# Design review: a minibinder for an EthD domain-containing protein

Target, an EthD domain-containing protein: MLKLVAVWSAPKPEDREAFETAYANVHAPLARALPNLTSLETILVAEGLEGAEAGAYRFAIMTWPDKAALERDEQTPEWLALRADAGGMIERFGVTLVSSIGHDG

Starting binder: SYAERIIRYLLEKLGFPEETADKFAEVIRNFIDGIRKGEFSPEDAISAGRNYLKILEPLVEKFPDSEKLRSAREELKEALEQQ

Predicted starting complex, target first:
């Protein structure tokens, strides 16, 4: 299966409640609306491993059956909305987002 | 803005056909219905709605004859002014 792993950096502490509300109510539903997506996993980072500094604030793991399914989703209005919302969250909250595409191992 | 840069990249690289852009008007109409049903806080509705306007402006430029896109833009502006 094909996977997209999105890694979000932490918003400022005072902005985290607003980030979580926007993420849950706007961003994640846009991802779930993708017609060819098999699953969405969203992870809020709790802590770094063995007391280390956590390297991220949130992960999203998006799964498609194959790359052709992702390519079909890239041509949808839902993809456009999702990608614009990601840009809006980056701008609103001053965070980074790094997305990588791979396969399950 | 990051949203505008992402949208310009997608429009240039992926070459969205007018049919797909017109279907985006349905996404906007569903969003407006969500606002009317109270599904969003006013802050989230305004923030998401402004991002949708950033998508609509280059689409209206690319497809100037689409009444669906122009209507969606105007209806969204009105909905946000009421927030």
């Amino acid at each position: 299966m094909l996977k997209l792993v999105a890694v979000w950096s932490a918003p400022k502490p005072e902005d985290r409640e607003a980030f979580e509300t926007a993420y849950a109510n706007v961003h994640a539903p846009l991802a779930r609306a993708l017609p060819n997506l098999t699953s969405l996993e969203t992870i809020l980072v709790a802590e770094g491993l063995e007391g280390a500094e956590a390297g991220a604030y949130r992960f999203a793991i998006m799964t498609w059956p194959d790359k052709a399914a992702l390519e079909r989703d890239e041509q949808t209005p839902e993809w456009l909305a999702l990608r614009a919302d990601a840009g809006g969250m980056i701008e609103r909250f001053g965070v980074t987002l790094v997305s990588s595409i791979g396969h399950d191992g | 803005s990051y949203a505008e840069r992402i949208i310009r990249y997608l429009l240039e690289k992926l070459g969205f056909p007018e049919e797909t852009a017109d279907k985006f008007a349905e996404v906007i109409r569903n969003f407006i219905d969500g606002i009317r049903k109270g599904e969003f806080s006013p802050e989230d509705a305004i923030s998401a709605g402004r991002n949708y306007l950033k998508i609509l402006e280059p689409l209206v430029e690319k497809f100037p004859d689409s009444e669906k896109l122009r209507s969606a833009r105007e209806e969204l502006k009105e909905a946000l002014e009421q927030q």

Every structure and binding outcome here comes from prediction, and none has been measured.

## Around target Val26, Pro77 and Arg92

Round 1 compares Asp44Thr with the starting design, the first parent, and the computed effect on binding is negative. Asp44, on binder helix 3, rests against target Ala22 and forms a salt bridge with target Arg92. Threonine keeps the packing but has no charge, so the missing bridge is the likely cost.

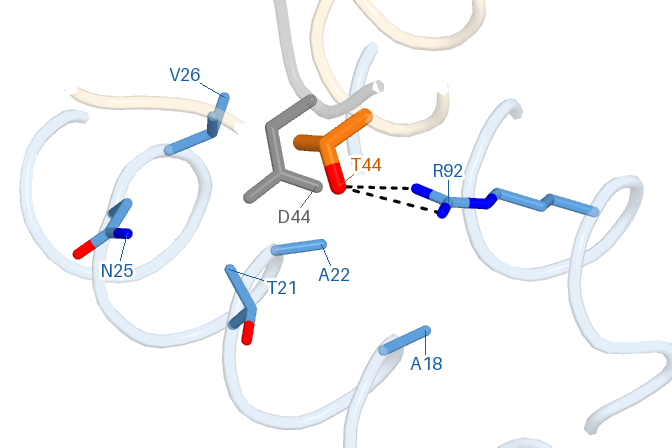
Asp44Thr near target Ala22 and Arg92, with the old side chain gray, the new one orange and target residues blue. Dashes in these pictures mark polar contacts in a single prediction; the text follows the consensus of the predictions, so the two can differ.

In round 2, introducing Val27Tyr is predicted to lower binding. Val27, on binder helix 2, lies against target Pro77, whereas the tyrosine variant cannot be placed reliably. The ring may be too large for this space, and valine stays.

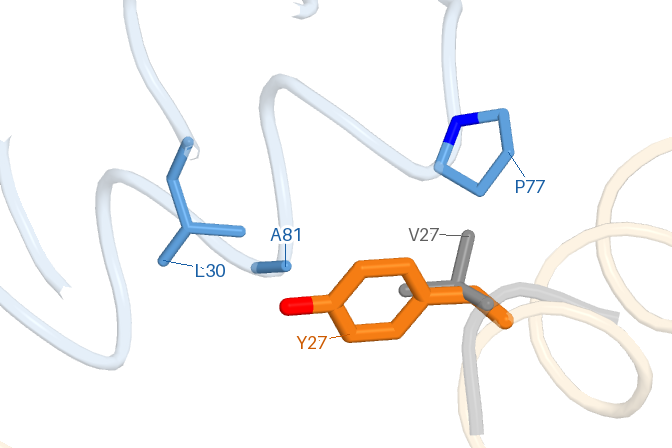
Val27Tyr with target Leu30, Pro77 and Ala81.

If Phe40Tyr is made, in round 3, the binder is expected to bind better. Either ring at this loop position meets target Val26, while binder Glu43 loses its packing and salt bridge with target Arg92. A hydroxyl may suit a partly exposed site, but the contacts do not explain the gain. This variant becomes the parent.

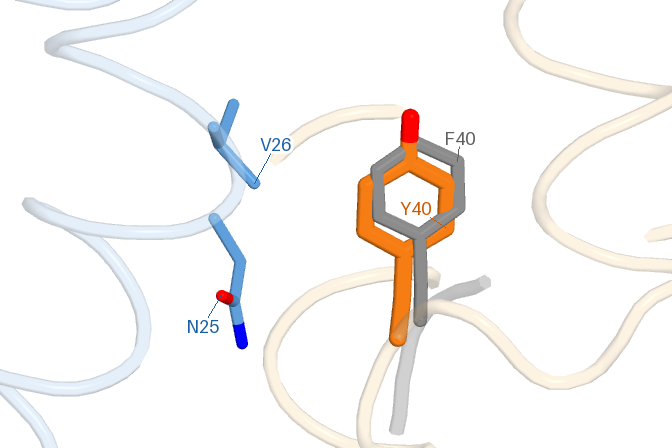
Phe40Tyr beside target Asn25 and Val26.

Swapping in Leu14Lys and Glu43Phe in round 4 leaves a far weaker predicted binder. In the binder loop, Lys14 trades packing against target Glu74 and Gln75 for a salt bridge to the first and a backbone hydrogen bond to the second. Phe43, on helix 3, settles against target Arg92, but binder Asp44 loses both its partners and binder Tyr40 leaves target Val26. Those losses may outweigh the new contacts, though neither change can be blamed alone. Both are dropped.

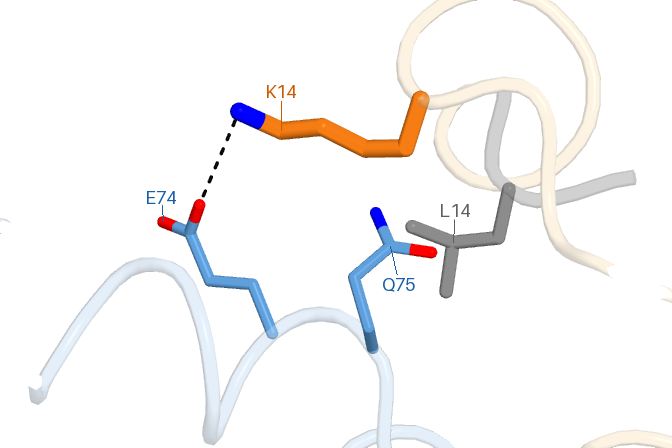
Leu14Lys with target Glu74 and Gln75.

## Binder helix 3 and the loops flanking helix 1

Round 5 sets Ala48Glu against the parent, with a strongly negative computed effect on binding. Ala48, on helix 3, only grazes target Val26 and Asp85, and the variant has no dependable pose. A carboxylate would probably sit badly between a hydrophobic side chain and another acid, so alanine remains.

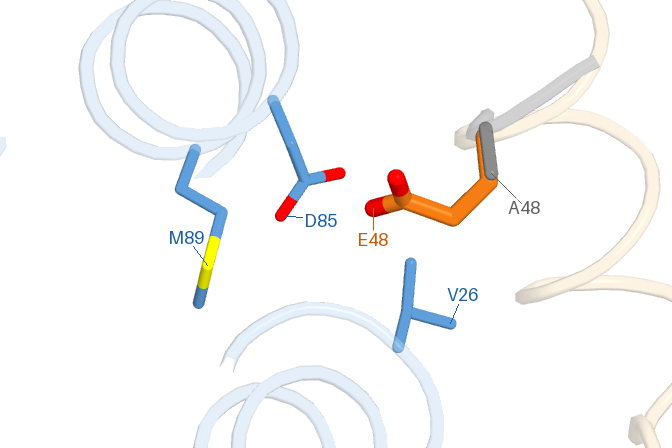
The Ala48Glu variant laid onto the parent's pose, with target Val26, Asp85 and Met89.

Introducing Asp44Pro in round 6 sharply lowers predicted binding. Aspartate reaches target Ala22 and Arg92, but with proline the binding mode becomes uncertain. Like threonine, proline removes the charge, and it may also distort the start of helix 3. Asp44 is retained.

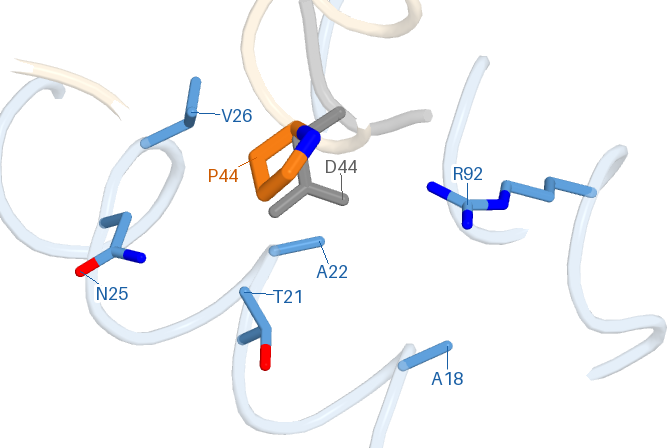
Asp44Pro near target Ala22, Val26 and Arg92.

With Ile55Met, in round 7, the binder is expected to bind worse. Both side chains reach from helix 3 to target Leu80 and Ala84, and binder Glu43 even regains its bridge to target Arg92. The contacts offer no explanation, although flexible methionine may cost more to hold in place. The parent stands.

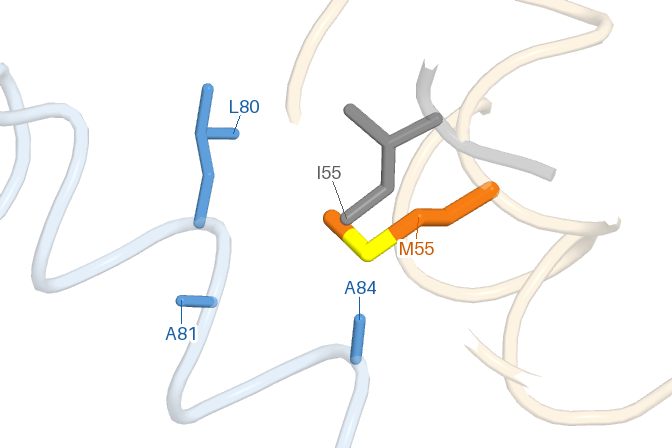
Ile55Met facing target Leu80, Ala81 and Ala84.

Round 8 swaps in Ser1Tyr and Phe16Thr, leaving a much weaker binder in the prediction. In the parent, terminal Ser1 brushes target Glu91, and loop residue Phe16 covers target Pro77 and Leu80. The variant finds no convincing placement. Losing that aromatic cover is a plausible cause, but the two effects cannot be separated, and neither change is kept.

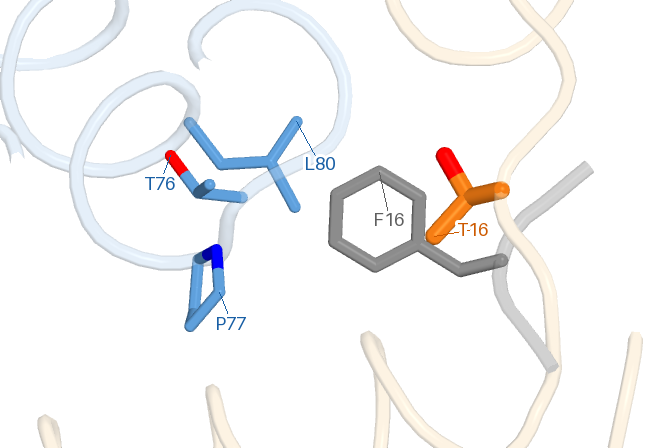
Phe16Thr with target Thr76, Pro77 and Leu80.

## Along the target from Glu74 to Gly88

In round 9, Asn51Gly is computed to be strongly positive for binding. Asn51, on helix 3, makes only glancing contact with target Ala84, Asp85 and Gly88, and glycine stays near Ala84 and Gly88. Helix 1 rearranges its contacts: binder Tyr2 gains a hydrogen bond to target Arg83 and packing against target Ala86, while binder Ala3, Ile7 and Leu10 lose some packing. Binder Arg5 also approaches the like-charged target Arg83. Removing a polar side chain may let the helices seat better. Gly51 joins the parent.

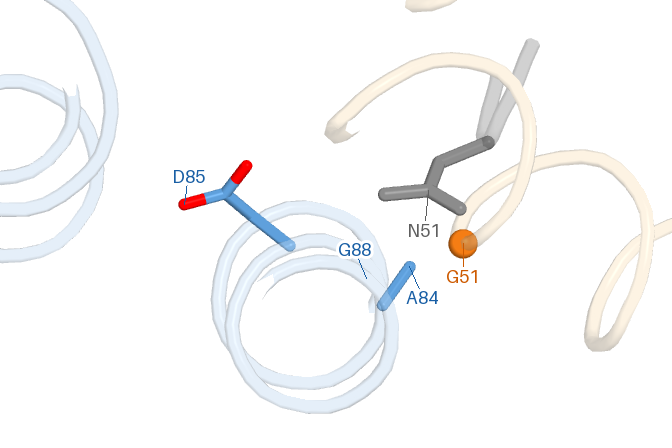
Asn51Gly opposite target Ala84, Asp85 and Gly88.

Introducing Tyr9Leu in round 10 is predicted to lower binding greatly. Tyr9, on helix 1, only skims target Glu74, and leucine has no lasting target contact. Binder Leu10 loses target Leu80, while binder Phe24 and Ile55 gain packing. These shifts hardly account for so large a drop, so the retained tyrosine may act indirectly.

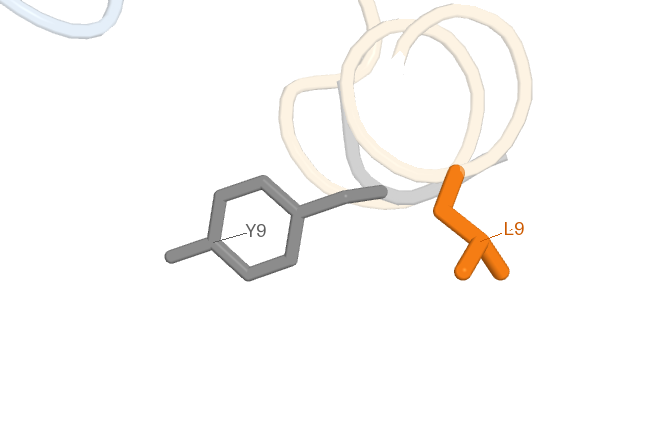
Tyr9Leu, with the parent laid onto the new pose and no target residue close enough to draw.

If Tyr52Trp is made, in round 11, modelled binding is far worse. Tyr52, on helix 3, lies against target Ala81 and Ala84. Tryptophan keeps both, reaches target Leu30 and hydrogen-bonds to the backbone of target Ala81. Extra contacts need not mean a better fit, and the larger ring may strain the seating of the helices. Tyrosine stays.

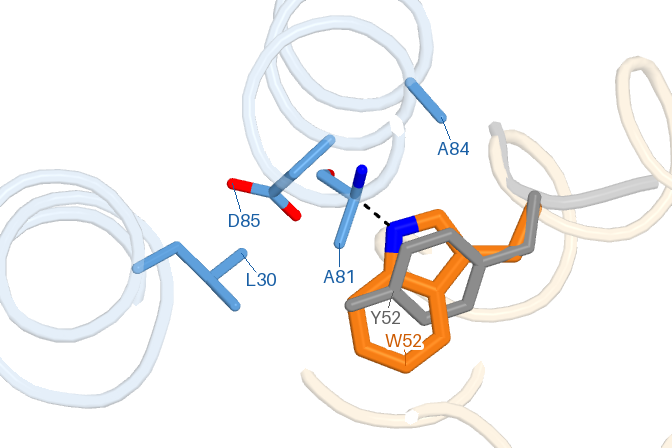
Tyr52Trp among target Leu30, Ala81, Ala84 and Asp85.

Swapping in Tyr9Lys in round 12 gives a weaker predicted binder. Lysine could in principle pair with target Glu74, which tyrosine grazes, yet it forms no persistent contact. With both leucine and lysine falling short, the ring itself seems useful, and it remains.

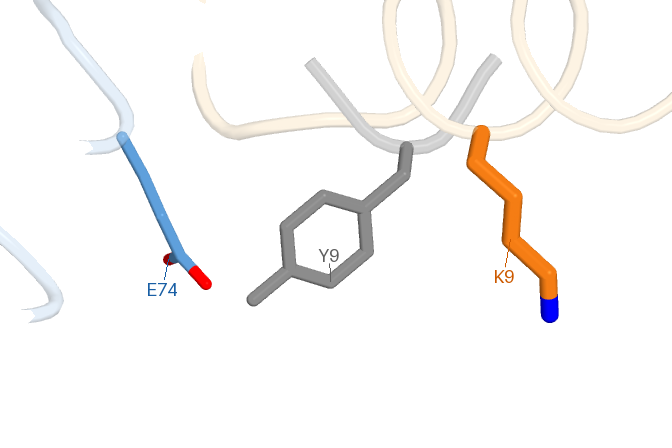
Tyr9Lys near target Glu74.

Round 13 compares Ile6Thr with the parent, and the computed effect on binding is negative. Both residues lean from helix 1 onto target Arg83. Binder Ile7 picks up target Leu80 as binder Leu10 loses it. Threonine's hydroxyl probably suits the hydrocarbon stem of arginine less well, and the change is dropped.

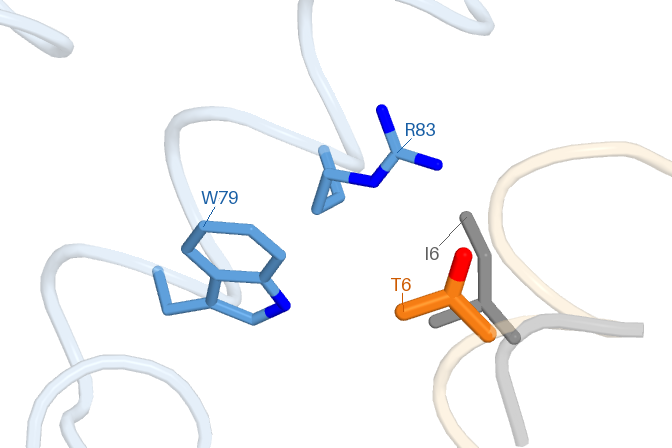
Ile6Thr with target Trp79 and Arg83.

## Around target Gln75 and Leu80

Introducing Leu14Gly in round 14 raises predicted binding. Leucine touches target Gln75, while glycine makes no steady contact. Elsewhere, binder Lys13 gains a salt bridge with target Glu74, binder Thr20 meets target Gln75, and binder Tyr2 reaches target Leu97, although binder Leu10 and Val27 lose packing. Glycine may free the loop to position its neighbours better, and it is carried forward.

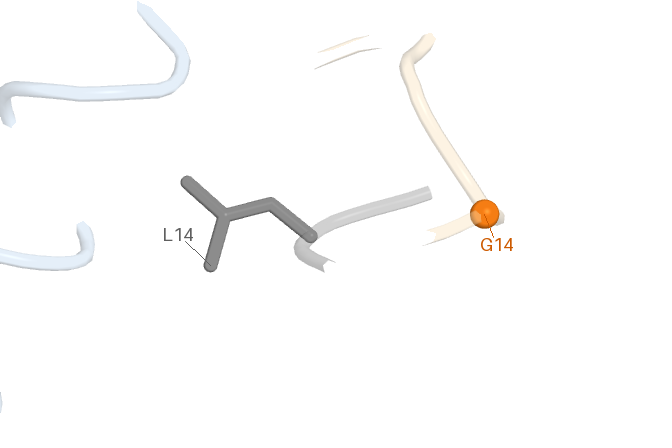
Leu14Gly, with the parent laid onto the new pose and no target residue near enough to show.

If Ile6Val and Ile55Val are made together, in round 15, the binder is expected to bind better. As with the isoleucines, Val6 meets target Arg83, and Val55 meets target Leu80 and Ala84. Smaller side chains that stay hydrophobic may fit more comfortably, which would agree with the results for polar Thr6 and longer Met55. Neither valine can be credited alone, and both enter the parent.

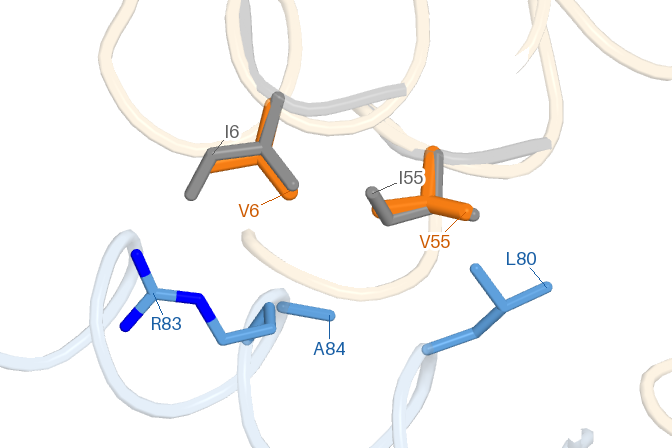
Ile6Val and Ile55Val with target Leu80, Arg83 and Ala84.

Swapping in Phe16Leu and Glu18Lys in round 16 leaves predicted binding about the same. Leu16 keeps the loop's contact with target Leu80 and adds target Gln75, while binder Val55 loses its hold on Leu80. Position 18, on helix 2, has no stable target contact with either charge. Leucine appears to stand in for the ring in this pairing, but the parent is kept.

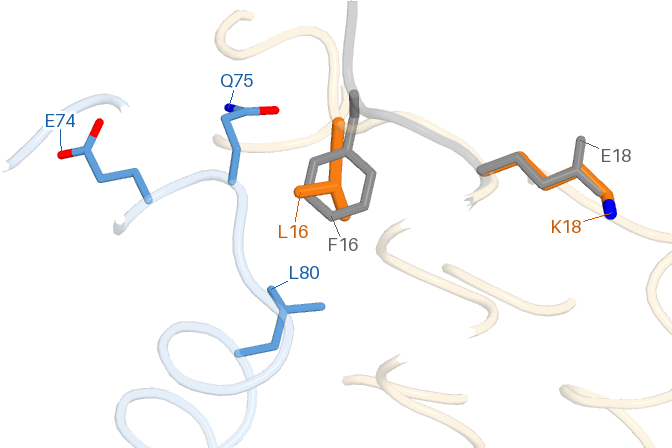
Phe16Leu and Glu18Lys with target Glu74, Gln75 and Leu80.

## The whole interface

The best design comes from round 15 and carries Ile6Val, Leu14Gly, Phe40Tyr, Asn51Gly and Ile55Val. It is predicted to bind far better than the start, with a confidently modelled interface.

Final binder: SYAERVIRYLLEKGGFPEETADKFAEVIRNFIDGIRKGEYSPEDAISAGRGYLKVLEPLVEKFPDSEKLRSAREELKEALEQQ

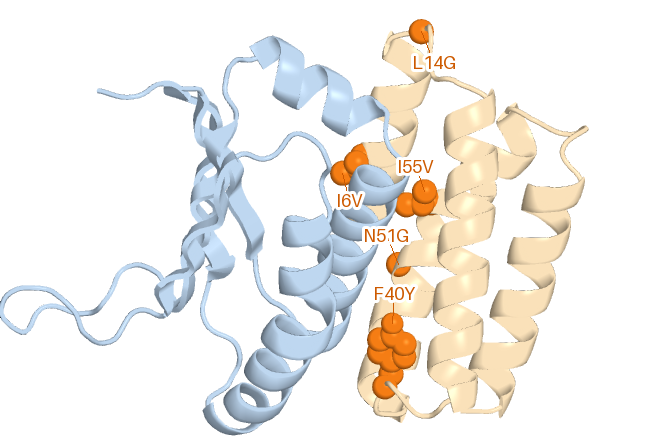
The final complex, with the target pale blue, the binder pale orange and side chains that differ from the start as orange spheres.

The predictions favor a close, hydrophobic fit over target Leu80, Ala81 and Ala84, supplied by binder Ile7, Phe16, Phe24, Tyr52 and Val55. Alongside, binder Tyr2 and a compact nonpolar residue at position 6 hold target Arg83. At one edge, the preferred binder has tyrosine at 40 against target Val26 and aspartate at 44 paired with target Arg92, which binder Ser47 also touches. At the other, binder Lys13 pairs with target Glu74, and binder Thr20 hydrogen-bonds to the backbone of target Gln75. Glycine at binder positions 51 and 14 and tyrosine at 9 are favored despite making little direct contact.

On the binder, the predictions argue against larger side chains at 27 and 52, methionine at 55, glutamate at 48, threonine at 6 and loss of the charge at 44. Position 16 is probably best kept hydrophobic, though that evidence comes only from paired changes.